# A nanobody against a Treponema NIPSNAP domain protein

The target is a NIPSNAP domain-containing protein from an unclassified Treponema.

Target sequence: MVYLIRNVRVTGDWEKMESAAGDFVKHWAKQPQARSVEAWGNIAGPQDAYRFVAKFDSLADEEKFSLGLMEDKGYWEVMTRFIEVFSLEDDELVRTMD

Starting nanobody, numbered sequentially along the chain: QVKLEESGGGLVQAGRSLRLSCAASEHLDDFAYLGWFRQAPGKERESVAVIEVLSDRTSYADSVKGRFTISRDNAKKTLYLQMNSLKPEDTAVYYCAAPGLNSRFGISWGQGTQVTVSS

Predicted structure:
Amino acid sequence: MVYLIRNVRVTGDWEKMESAAGDFVKHWAKQPQARSVEAWGNIAGPQDAYRFVAKFDSLADEEKFSLGLMEDKGYWEVMTRFIEVFSLEDDELVRTMD
Amino acid sequence: QVKLEESGGGLVQAGRSLRLSCAASEHLDDFAYLGWFRQAPGKERESVAVIEVLSDRTSYADSVKGRFTISRDNAKKTLYLQMNSLKPEDTAVYYCAAPGLNSRFGISWGQGTQVTVSS
Repeated sequence: MVYLIRNVRVTGDWEKMESAAGDFVKHWAKQPQARSVEAWGNIAGPQDAYRFVAKFDSLADEEKFSLGLMEDKGYWEVMTRFIEVFSLEDDELVRTMD
Repeated sequence: QVKLEESGGGLVQAGRSLRLSCAASEHLDDFAYLGWFRQAPGKERESVAVIEVLSDRTSYADSVKGRFTISRDNAKKTLYLQMNSLKPEDTAVYYCAAPGLNSRFGISWGQGTQVTVSS
């Protein structure tokens, strides 16, 4: 399995956090190549840290996903609202190890 | 804060070329995306060309594919847009943007640079 992980911190308006996260997850989930898209918050650890996680069968599916986002006009509007609330720390592209 | 400054716009005849530049105050590898966007009067802002920094993959709007090329020079902290075979429909204010990097750098759409293509 392949995972795209966007690590973020809440650095903007906390009142808008849930709607911004929801819009972002919804937009990623519109791409048909991801098996699942989730937002993860911490039960313990930094309470301002979140992860947006998309799961794929393969790196090829992740590539189609990412290309599709870059071509989607609506995605850039979602990103504009997203960064009013979250700062991106990094993106990670990872695989399961057997 | 991250500062982005566009330059290279102007008035040109259809069929000619322009090269836009965007100088960044930070290293380009510090962004999630590097992109050129445009807004014509009375229209929504649209993406023109985008680099995904993690993968170095590029995407272009259908209306500019084969005519426009996005590129960057990390040493100069500069993003470029080479615009060939310009059409009157390309008339817009062009913005560079680096959406999706951490809030310490912020999002910046730049001031924009006007490109006007006469027939």

All structures and effects on binding come from a prediction model's assessment of the interface, and none is measured.

## Light contacts in CDR2 and CDR3

The first variant changes the nanobody's L to I at position 54 and S to K at position 59. Modelled with the target, it is seemingly a weaker binder than the starting design, which remains the incumbent. In CDR2, L54 only grazes target L4, D91 and L93, while S59 rests on target M70. A long, charged lysine may suit that spot poorly, but the variant cannot be placed reliably enough to tell.

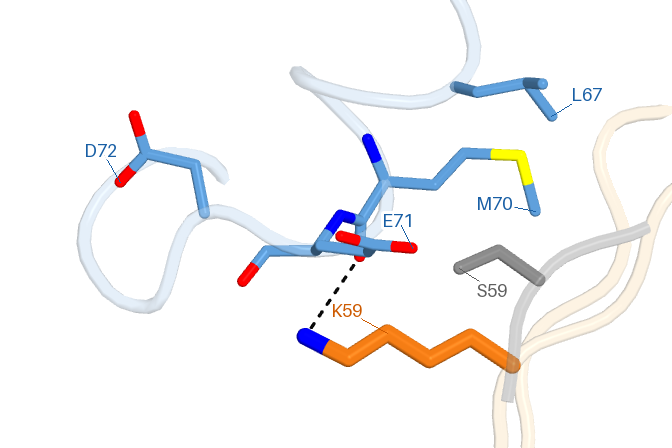
S to K at position 59, with the old side chain gray, the new one orange, and target L67, M70, E71 and D72 blue. Each close-up shows one of several predicted models, with close polar atoms joined by dashes; some don't hold up in repeat predictions, and the text doesn't count them.

If P to L at position 99 and S to R at position 103 are introduced, the predicted verdict is impairment. These CDR3 residues start with faint contacts, P99 to target W76 and M79, and S103 to target S87. Larger side chains could reach further, but no dependable pose emerges, and neither replacement can be blamed alone.

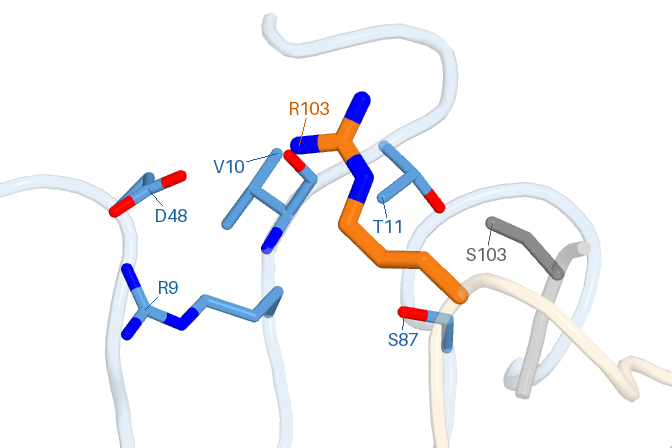
S to R at position 103, laid onto the incumbent's pose near target R9, T11 and S87.

## CDR1 and the target's aromatic residues

Y to T at position 33, again with S to R at position 103, is compared with the incumbent, and its predicted binding is worse. Y33 in CDR1 hydrogen-bonds to target R6 and Y75 and packs against M70, Y75 and W76. Threonine probably cannot span that distance, though the uncertain pose and the accompanying arginine leave the cause open.

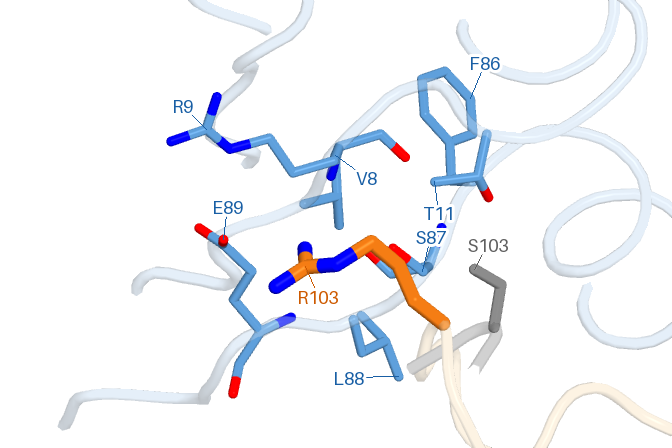
S to R at position 103, overlaid on the incumbent's pose beside target F86, S87 and L88.

Under Y to W at position 33 and L to V at position 101, interaction is predicted to be disfavoured. Tryptophan is bulkier than tyrosine and lacks its hydroxyl, while valine shortens a CDR3 side chain that only brushes target L88. The model finds no convincing arrangement for the pair.

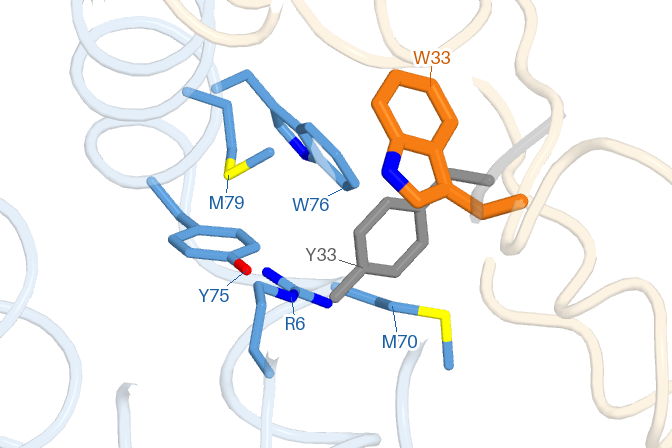
Y to W at position 33, laid onto the incumbent's pose among target R6, M70, Y75 and W76.

Next come Y to F at position 33 and S to I at position 59. Predicted verdict: a loss. Phenylalanine keeps the ring but cannot hydrogen-bond to target R6 or Y75, and isoleucine adds branched bulk beside target M70. With two changes and an unresolved pose, this does not show that the hydroxyl is essential.

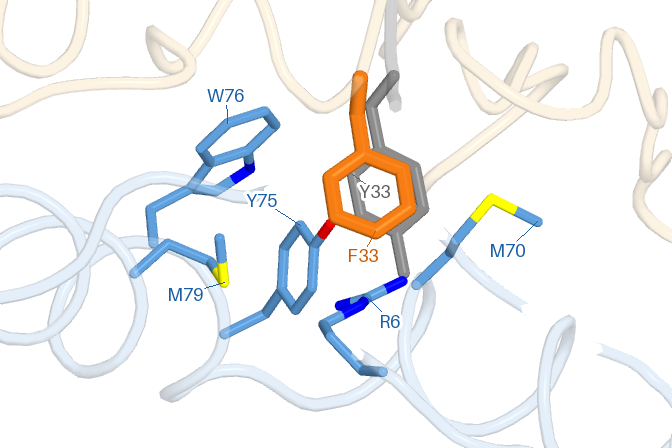
Y to F at position 33, with target R6, M70, Y75 and W76.

## Around target M70 and along CDR3

The variant with E to D at position 52 and T to W at position 58 appears to bind more weakly in the model. In CDR2, E52 hydrogen-bonds to target S66 and packs against M70, despite the like charge of target E62 nearby. Aspartate keeps the charge with less reach, and tryptophan greatly enlarges a residue that merely skims target L67 and M70. Their new contacts cannot be established.

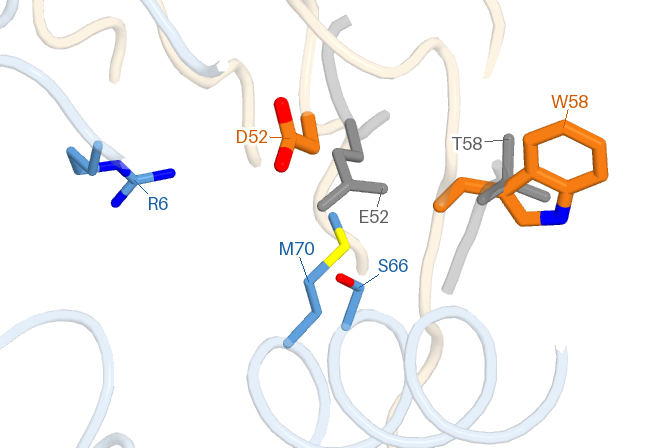
E to D at position 52 and T to W at position 58, near target R6, S66 and M70.

With Y to T at position 33 and S to N at position 103, the expected verdict is impaired binding. Asparagine is a milder change than arginine beside target S87, yet the pose is again unreliable. Losing the ring's packing on target Y75 and W76 may contribute, but threonine is never tested alone.

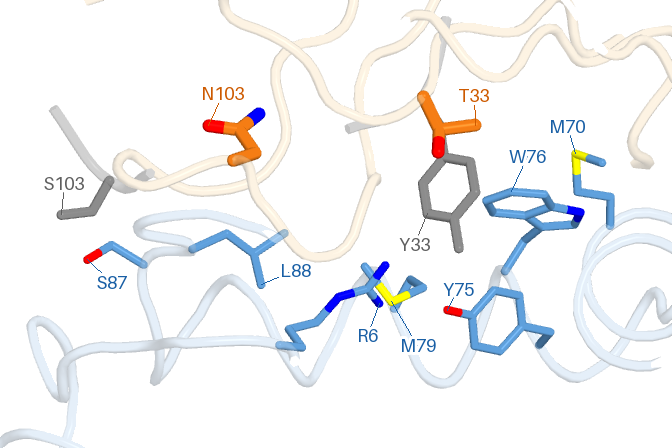
Y to T at position 33 and S to N at position 103, overlaid on the incumbent's pose with target Y75, W76 and S87.

Set against the incumbent, S to N at both positions 59 and 103 is judged worse in predicted binding. The serines lie against target M70 and, more loosely, S87. Both sites stay polar and grow only modestly, so the old contacts offer little explanation, and no trustworthy new ones are available.

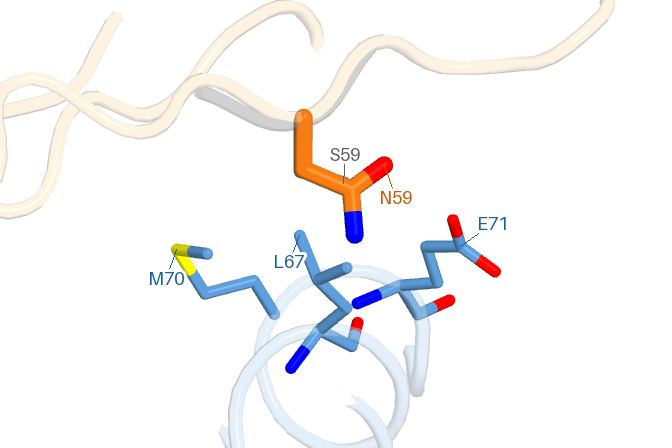
S to N at position 59, laid onto the incumbent's pose beside target L67, M70 and E71.

Under S to T at position 59 and G to T at position 100, the computed interaction is disfavoured. The first adds a methyl group beside target M70. The second removes a glycine that just reaches target L88, possibly restricting the CDR3 backbone. Without a credible pose, this remains conjecture.

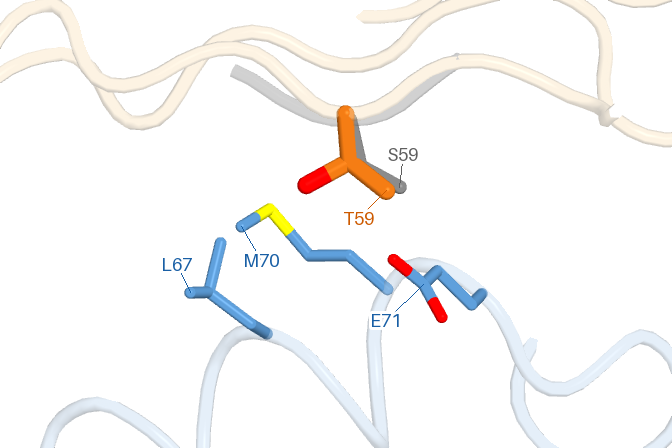
S to T at position 59, overlaid on the incumbent's pose beside target L67, M70 and E71.

For L to Q at position 54 with I to L at position 107, the prediction is a loss. Glutamine makes a marginal contact near target L4 and L93 polar, and leucine reshapes the CDR3 side chain lying against target I83. Hydrophobic packing depends on shape as well as size, but the pose is too doubtful to show whether that matters here.

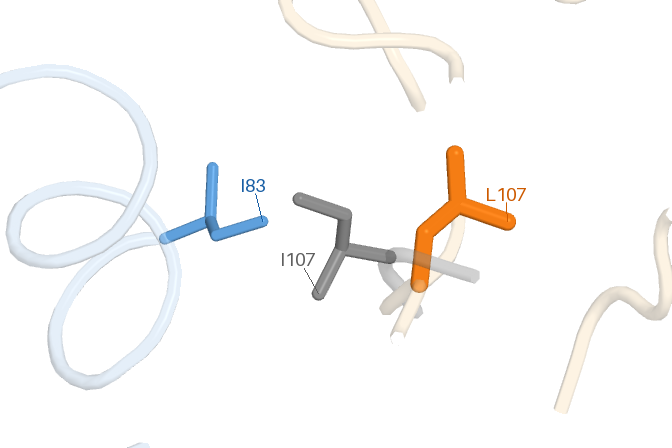
I to L at position 107, laid onto the incumbent's pose next to target I83.

Modelled in complex, the variant with E to Y at position 52 and S to A at position 59 looks like a weaker binder. Tyrosine removes the like charge near target E62, but puts a large ring where glutamate meets target S66 and M70. Alanine strips the hydroxyl from the binder's other contact here with M70. No settled pose results, so removing a repulsion is no guarantee of a gain.

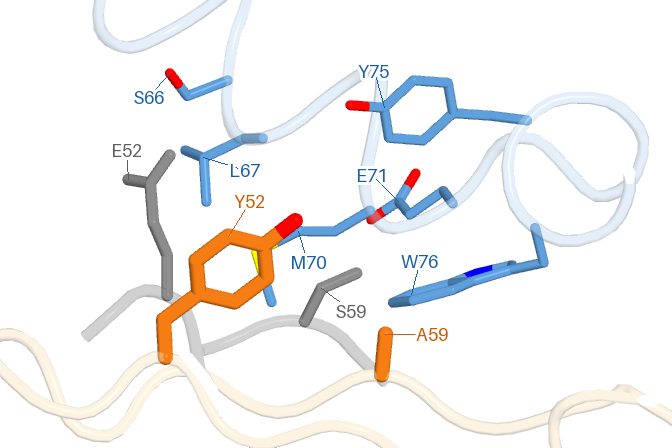
E to Y at position 52 and S to A at position 59, with target S66, L67, M70 and Y75.

## The helical face around target W76

If Y to W at position 33 is combined with V to W at position 50, binding is expected to be impaired. Y33 and the CDR2 residue V50 both pack against target M70 and W76. Two tryptophans may crowd this shared patch, although the model cannot position the variant with confidence.

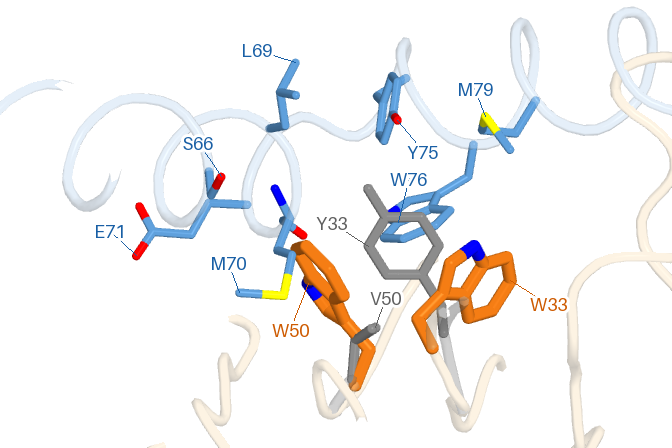
Y to W at position 33 and V to W at position 50, overlaid on the incumbent's pose near target M70, Y75 and W76.

Y to H at position 33 with N to Y at position 102 is weighed against the incumbent, and its computed binding is worse. Histidine offers target Y75 and W76 a smaller, more polar ring. N102 in CDR3 pairs backbone to backbone with target L88, a bond that tyrosine could in principle keep. The pose is indeterminate, and the incumbent is still the starting design.

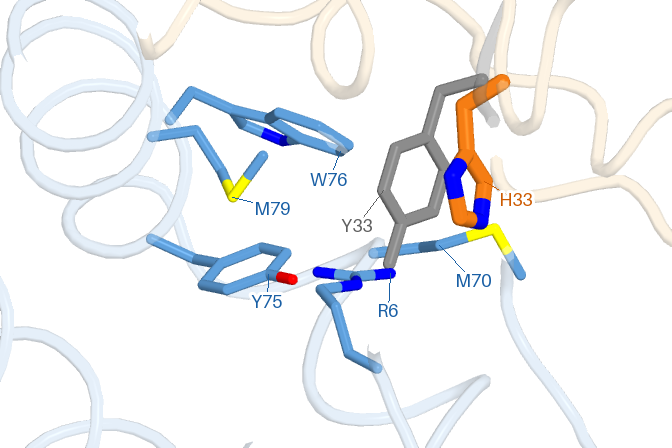
Y to H at position 33, laid onto the incumbent's pose among target R6, Y75, W76 and M79.

Under Y to L at position 33 and P to L at position 99, interaction is predicted to be strongly favoured, and this variant becomes the incumbent. L33 gives up the tyrosine's hydrogen bonds and its contact with target M70, and packs against target Y75, W76 and M79. Where proline hardly reached the target, L99 lies against W76, M79, T80 and I83. Both leucines plausibly suit this largely hydrophobic helical face.

The pose also shifts. Binder E52 leaves target E62 and S66, forms a salt bridge with R6 and hydrogen-bonds to Y75, taking over the polar partners of Y33. It now lies near the like charge of target D91, and binder R57 loses its salt bridge to target E63. Since L99 also appears in an earlier losing variant and L33 is never tested alone, the credit belongs to the pair.

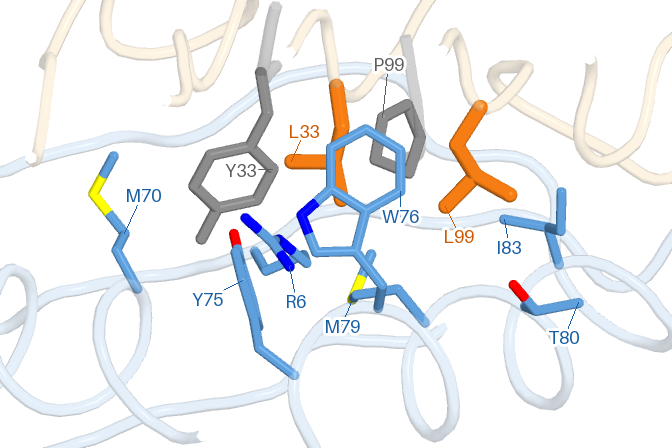
Y to L at position 33 and P to L at position 99, with target Y75, W76, M79, T80 and I83.

On this two-leucine background come V to Y at position 50 and R to E at position 104. Predicted verdict: a gain, and both are carried forward. Y50 keeps valine's packing against target M70 and W76, extends it to Y75, and hydrogen-bonds to the M70 backbone. Binder S59 gains a hydrogen bond to that backbone too. Position 104 in CDR3 has no lasting target contact before or after. The contacts thus point to tyrosine, but an effect of the charge reversal cannot be excluded.

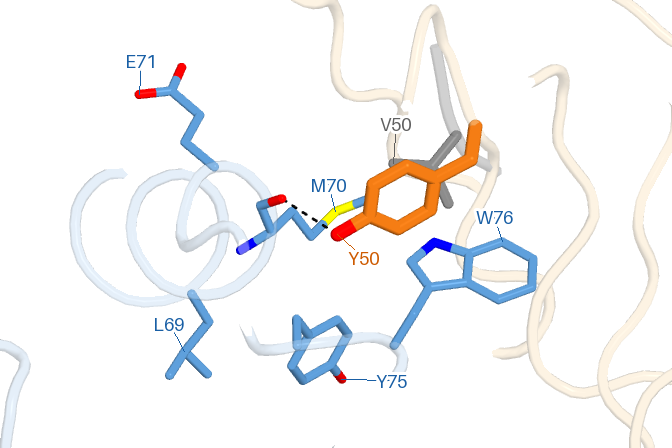
V to Y at position 50, with target M70, Y75 and W76.

The variant with Y to R at position 50 and L to I at position 99 is, as modelled, a weaker binder, so the incumbent stands. R50 still touches target M70, but its hydrogen bond moves to the target D72 backbone and the packing against Y75 and W76 disappears. I99 keeps target W76, M79 and I83 but loses T80, while binder I107 moves from target W76 to T80. Thinner coverage of the target's aromatic residues is a plausible cause, though the two replacements are not separated.

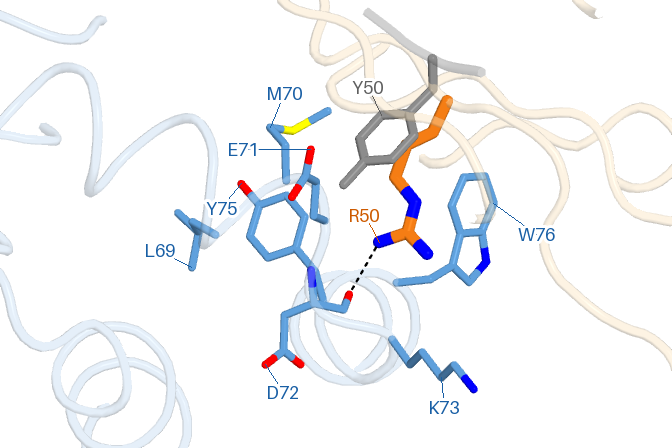
Y to R at position 50, with target M70, D72, Y75 and W76.

## What this target wants from a binder

The best design carries L33, Y50, L99 and E104. Its interface is confidently modelled, and it is predicted to bind far better than the start.

Final sequence: QVKLEESGGGLVQAGRSLRLSCAASEHLDDFALLGWFRQAPGKERESVAYIEVLSDRTSYADSVKGRFTISRDNAKKTLYLQMNSLKPEDTAVYYCAALGLNSEFGISWGQGTQVTVSS

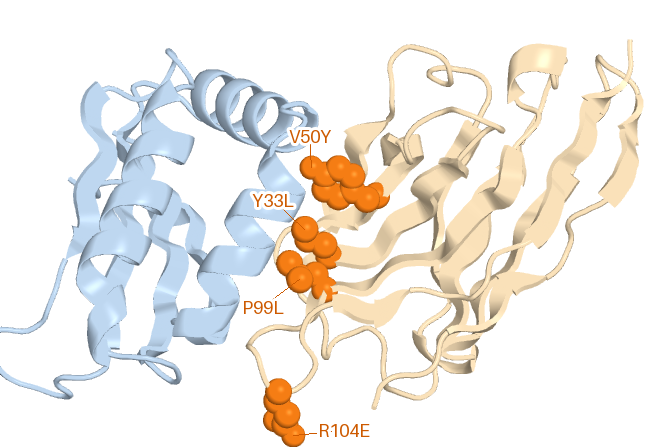
The whole final complex, with the target pale blue, the binder pale orange, and side chains that differ from the start as orange spheres.

The predictions favor hydrophobic coverage of the target's helical face from M70 to I83. Target W76 is its centre, contacted by binder L33, F37, Y50, A97, L99 and I107. The preferred combination is leucine at positions 33 and 99, with tyrosine at 50 supplying both a ring for packing and a hydroxyl for the target M70 backbone, which binder S59 also bonds to.

Around this core, the model keeps complementary charges: binder E52 with target R6, R57 with E62, and framework K65 with E71. Binder L54 rests on target L88, D90 and D91. In CDR3, L101 and S103 form backbone hydrogen bonds with target L88 and I83, respectively, and N102 bonds to target S87.

The predictions discourage threonine, histidine, phenylalanine or tryptophan at position 33, replacing the serines at 59 or 103, and combining arginine at 50 with isoleucine at 99. All these warnings come from paired replacements, mostly on the starting design, so they apply to combinations more firmly than to single residues.